# Reshaping a nanobody against a DUF3553 protein

The target is a DUF3553 domain-containing protein from Crateriforma.

Target sequence: MNSHVAPRHFSVGDRLVDPERPKWGTGVVVRDSSAARSPTVGQRLDVEWEHRGLTTVLTATRNLKPLDA

Starting nanobody, numbered sequentially along the chain: QVQLVESGGGSVQAGGSLRLSCAASGSISSFPLMGWYRQAPGKQRELVAAILSNGNTYYADFVKGRFTISRDNAKNTVYLQMNSLKPEDTAVYYCKAEEEGWGSDNPYKEYWGQGTQVTVSS

Here is the predicted structure of the unmutated complex.
């Protein structure tokens, strides 16, 4: 069995989109609340979305894309 | 109220196998991320393996193909098959489940089991 590739890392202030949630618009990372999480399972991020508001997302479970690469 | 109950721990000789189970009760909702962590005396708790609701898996580097995480949605249970056990694997193993947050009414939540002891003798 094999692990999947580690999720992409984001920093506070980064702009991103969730391609599976296009109606949410652009998100901005407002806090990295990962604490002592293993980087293997990605980050826990607080993201403020243009059209959804604040969410707490797990980067392991979502294919988030940077807007300003 | 969600409760996670681990079972399957015990004592085995080096090279042996154990299968850990973690049954979620109090809710049948699918958790986006579940996993196994371990903590040996004097060490920090560390990830062993994680599994997404879609079946994708992640493993810590030390696993090296020896452990397999799996999920049985019909039983709302996650498993850790541990093969080729080494004395270094001796620890308390904890199950974790996570829910994403969707605003103040549905905040991020994480749940931990009470732990199950695994002891591997040389």
């Amino acid at each position: 069995m094999n692990s999947h590739v580690a999720p992409r890392h984001f920093s506070v202030g980064d702009r991103l989109v969730d391609p599976e949630r296009p109606k949410w618009g652009t998100g901005v990372v407002v806090r990295d609340s990962s604490a002592a999480r293993s980087p293997t399972v990605g980050q826990r991020l607080d993201v403020e979305w243009e059209h959804r508001g604040l969410t707490t997302v797990l980067t392991a479970t979502r294919n988030l894309k940077p807007l300003d690469a | 109220q969600v409760q996670l109950v681990e079972s399957g721990g015990g004592s085995v000789q080096a090279g042996g196998s154990l299968r850990l189970s973690c049954a979620a009760s109090g809710s049948i909702s699918s958790f986006p991320l579940m996993g196994w962590y371990r903590q040996a005396p004097g060490k920090q708790r560390e990830l062993v393996a994680a599994i997404l609701s879609n079946g994708n898996t992640y493993y810590a580097d030390f696993v090296k193909g020896r452990f397999t995480i799996s999920r049985d949605n019909a039983k709302n249970t996650v498993y850790l098959q541990m093969n080729s056990l080494k004395p270094e694997d001796t620890a308390v193993y904890y199950c974790k489940a996570e829910e994403e947050g969707w605003g103040s009414d549905n905040p991020y939540k994480e749940y931990w089991g009470q732990g199950t002891q695994v002891t591997v003798s040389s």

All structures and changes in binding described here are computational predictions, unconfirmed by measurement.

## The CDR3 loop

Trial 1: What does replacing W with L at binder position 102 do?

Prediction: The calculation favors it, and this design becomes the parent, the basis for further trials. W102 rests against target W24 and R52. L102 keeps the W24 contact and hydrogen-bonds to R52 through its backbone, while binder E100 gains packing against target R62. A smaller side chain may let the loop settle more comfortably.

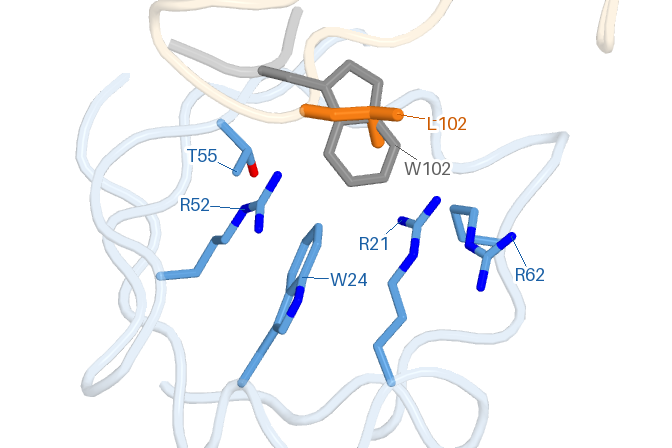
W to L at position 102, with the old side chain in gray, the new one in orange, and target residues including W24 and R52 in blue. These views use one predicted model apiece and draw its polar contacts as dashes; the text follows the consensus of the predictions, so the two can differ.

Trial 2: What about Y to F at position 108?

Prediction: Binding is expected to weaken. Both rings lie against target R44 and T56, but F lacks the hydroxyl and loses the hydrogen bond to R44, a likely cause. Binder framework residue L47 also loses contact with target V41.

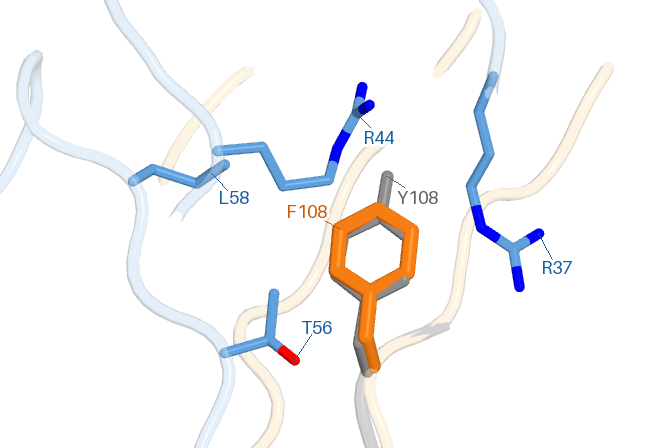
Y to F at position 108, with target R44 and T56.

Trial 3: How does E to T at position 100 fare?

Prediction: It is strongly disfavored by the calculation. E100 touches target L58 and R62, hydrogen-bonds to T61 and forms a salt bridge with R62. The variant has no reliable modelled placement, but short, neutral T probably cannot supply the same reach or charge.

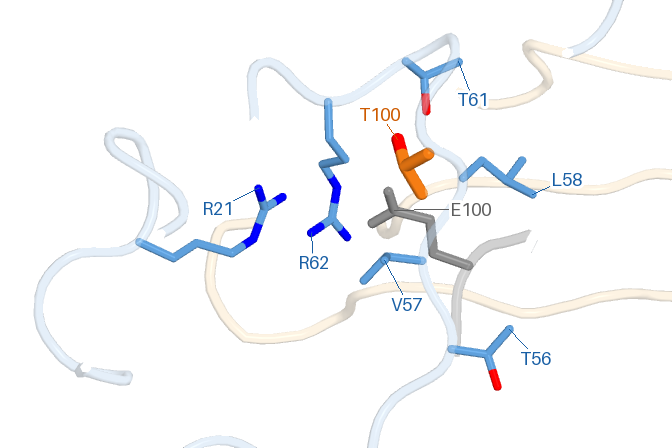
E to T at position 100, with target L58, T61 and R62.

Trial 4: And G to N at position 101?

Prediction: This design is predicted to bind far worse. G101 makes a backbone-to-backbone hydrogen bond with target T56. No dependable complex emerges with N, perhaps because that pairing needs the flexibility or small size of glycine.

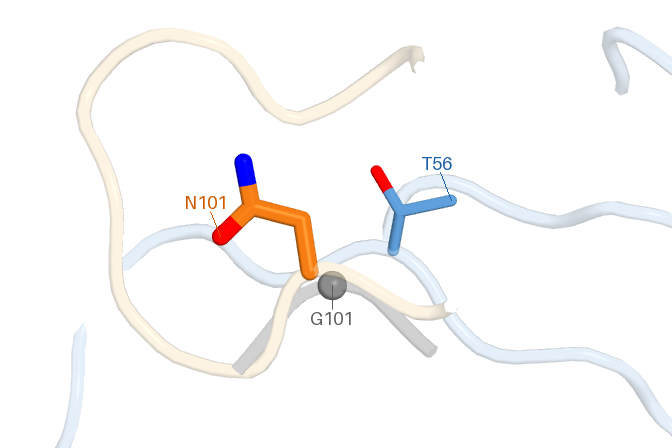
G to N at position 101, with target T56.

Trial 5: What follows from E to Y at position 98?

Prediction: The replacement is predicted to be highly deleterious. E98 forms a salt bridge with target R37 and leans on target L58. Y removes the charge and adds bulk, and either could matter, since the variant's position on the target is uncertain.

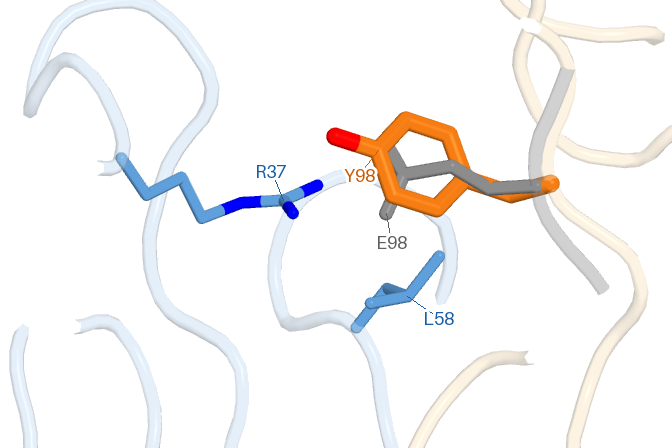
E to Y at position 98, with the variant laid onto the parent's pose beside target R37 and L58.

Trial 6: How does L to V at position 102 compare?

Prediction: It is predicted to diminish binding. The packing on target W24 and the bond to R52 give way to glancing contacts with target R52, L54 and T55. Binder G103 gains a backbone hydrogen bond with target L54, apparently too little compensation. V may be too short to reach W24.

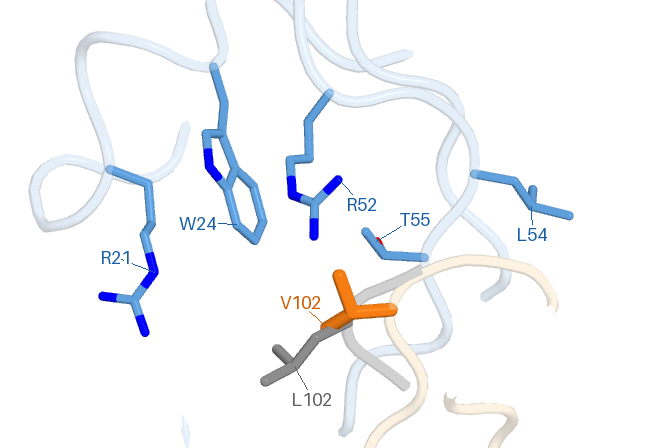
L to V at position 102, with target W24, R52, L54 and T55.

Trial 7: What happens with E to K at position 99 plus L to Y at position 102?

Prediction: The pair is predicted to strengthen binding, and both enter the parent. Neither E nor K at 99 has a lasting target contact. Y102 gives up the backbone bond to target R52 but keeps W24, adds packing on T55 and hydrogen-bonds to R62. A ring with a polar tip plausibly suits this mixed surface, though the two replacements' effects cannot be separated.

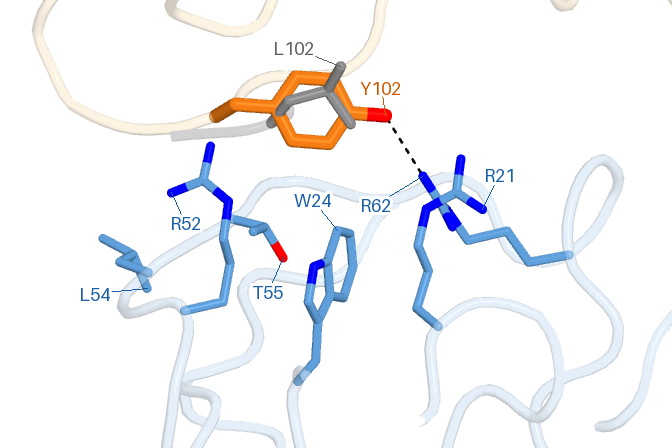
L to Y at position 102, with target W24, T55 and R62.

Trial 8: What does E to N at position 98 bring?

Prediction: Computed binding weakens sharply. In this parent E98 lies against target L58, whereas N98 meets target L54 and the nanobody docks differently. The longer, acidic side chain may help hold the original arrangement.

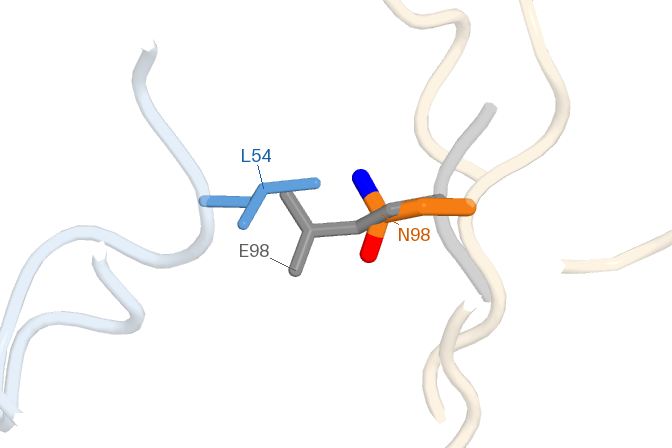
E to N at position 98, with the old binder laid onto the new pose near target L54.

## CDR2 alongside CDR3

Trial 9: What about N to H at position 56 together with Y to Q at position 102?

Prediction: The combination is disfavored by the calculation. In CDR2, position 56 trades a hydrogen bond with target N2 for packing and a hydrogen bond with target H4. Q102 loses the tyrosine's contacts with target W24, T55 and R62, making only a backbone bond to R52. The missing ring is a plausible cause, but neither replacement is tested alone.

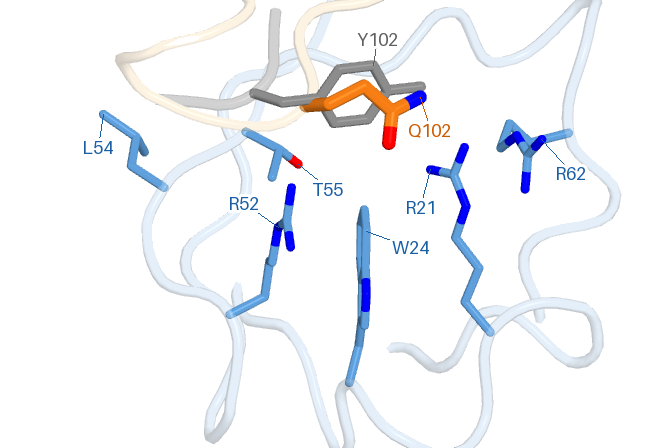
Y to Q at position 102, with target W24, R52, T55 and R62.

Trial 10: How does Y to W at position 108 turn out?

Prediction: The variant is predicted to bind worse. W108 still covers target R44 and T56 and also reaches R37, but loses the hydrogen bond to R44. Target R62 also loses its salt bridge with binder E100 and its hydrogen bond with binder Y102, which now bonds to target R21. Taken with the F variant, this suggests that the Y108 hydroxyl matters more than ring size.

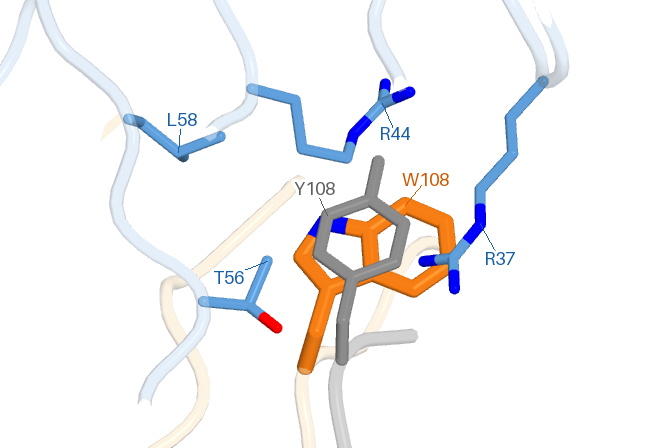
Y to W at position 108, with target R37, R44 and T56.

Trial 11: What is the effect of N to T at position 56?

Prediction: It is predicted to be roughly neutral, so the parent keeps N. A hydrogen bond to target N2 is exchanged for packing on target H4. These contacts near the target's N-terminus seem to be of similar value.

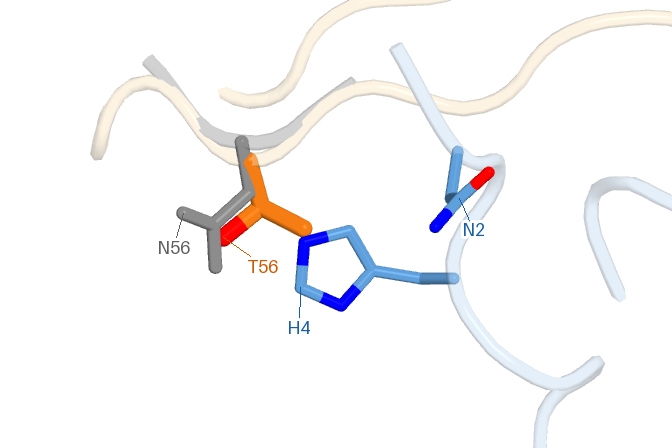
N to T at position 56, with target N2 and H4.

Trial 12: Back in CDR3, what does E to H at position 100 do?

Prediction: Binding is predicted to diminish greatly. E100 fits against target V57, L58 and R62, with hydrogen bonds to T61 and the L58 backbone and a salt bridge to R62. The H variant cannot be placed with confidence. Like T, it lacks the carboxylate that this site appears to need.

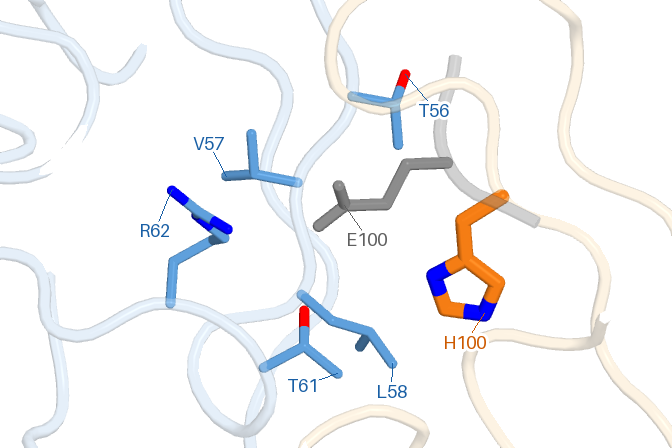
E to H at position 100, with target V57, L58, T61 and R62.

Trial 13: And E to Q at position 98?

Prediction: The calculation strongly disfavors it. E98 sits against target L58, while the variant yields no trustworthy complex. Q is nearly the same size as E, which points to charge. Attraction to target R37 may contribute, although this parent lacks the salt bridge seen earlier, so its contacts do not fully explain the result.

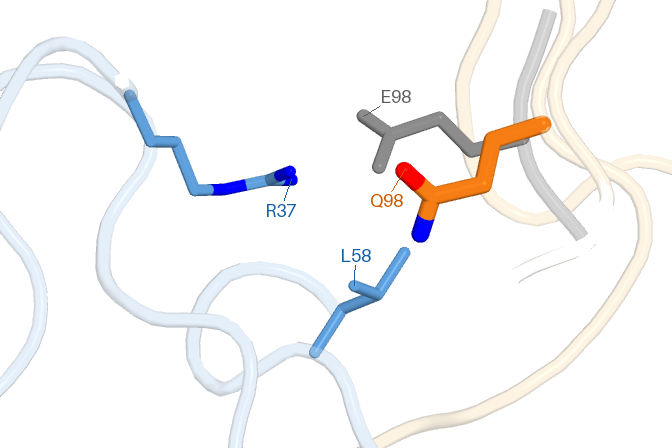
E to Q at position 98, with the variant laid onto the parent's pose beside target R37 and L58.

Trial 14: What comes of Y to R at position 58, in CDR2?

Prediction: It is predicted to boost binding and is carried into the parent. Y58 touches target H4, P7, V41 and A60 and hydrogen-bonds to the A60 backbone. R58 retains P7 and bonds to the backbone of target T40, while binder Y102 gains packing on target R52. A long, flexible donor may reach a backbone carbonyl more easily, but with so much packing lost, the contacts offer no clear explanation.

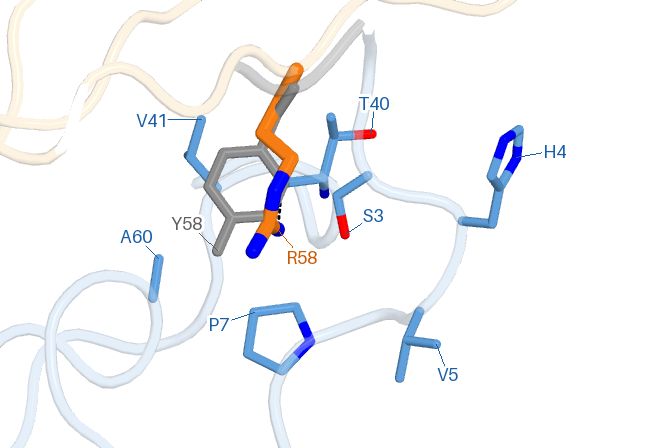
Y to R at position 58, with target H4, P7, T40, V41 and A60.

## Across the CDR loops

Trial 15: What happens with P to I at position 32 plus E to D at position 100?

Prediction: Together they are predicted to be strongly deleterious. In CDR1, I32 keeps the proline's contact with target T61 and adds L58. D100 retains target L58 and the R62 salt bridge, but loses V57 and the hydrogen bonds to L58 and T61. Binder Y102 shifts from target R52 and R62 to D18, R21 and V57, and binder G103 loses its backbone bond with target L54. D may be too short despite its charge, though I32 could share the blame.

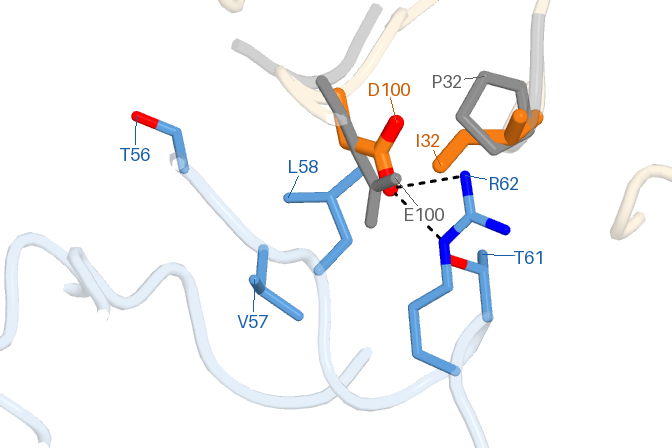
P to I at position 32 and E to D at position 100, with target V57, L58, T61 and R62.

Trial 16: How does Y to F at position 59, in CDR2, fare?

Prediction: Computed binding is about unchanged, and the parent keeps Y. Either ring only grazes target T40, so the hydroxyl seems to contribute little.

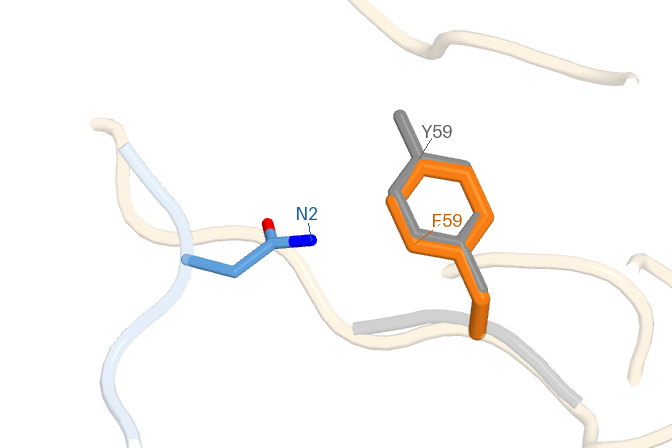
Y to F at position 59, with target N2.

## What the target wants from a binder

The best design comes from trial 14 and is predicted to bind far better than the start, with a confidently modelled interface. It carries Y to R at position 58, E to K at position 99 and W to Y at position 102.

Final sequence: QVQLVESGGGSVQAGGSLRLSCAASGSISSFPLMGWYRQAPGKQRELVAAILSNGNTRYADFVKGRFTISRDNAKNTVYLQMNSLKPEDTAVYYCKAEKEGYGSDNPYKEYWGQGTQVTVSS

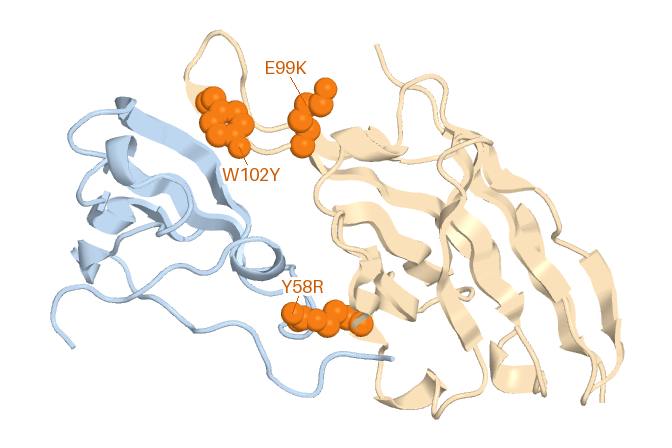
The final complex, with the target in pale blue, the binder in pale orange and side chains that differ from the start as orange spheres.

The predictions favor a CDR3 that meets the target's arginines with glutamates: E98 for target R37 and E100 for target R62. At 100, reach probably matters as well as charge. Binder E110 pairs with target R44, and binder L33, L47 and L52 supply packing, though none of these is varied.

The calculations also favor glycine at 101, pairing with the target's backbone at T56, and tyrosines that both pack and hydrogen-bond: Y108 at target R44, and Y102, introduced alongside K99, at target W24 and R62. In CDR2 they prefer R to Y at 58, and tolerate T at 56 and F at 59.

Above all, the predictions argue against removing the charge at 98 or 100, or putting N in place of G101. They also disfavor V at 102 and rings without the hydroxyl at 108.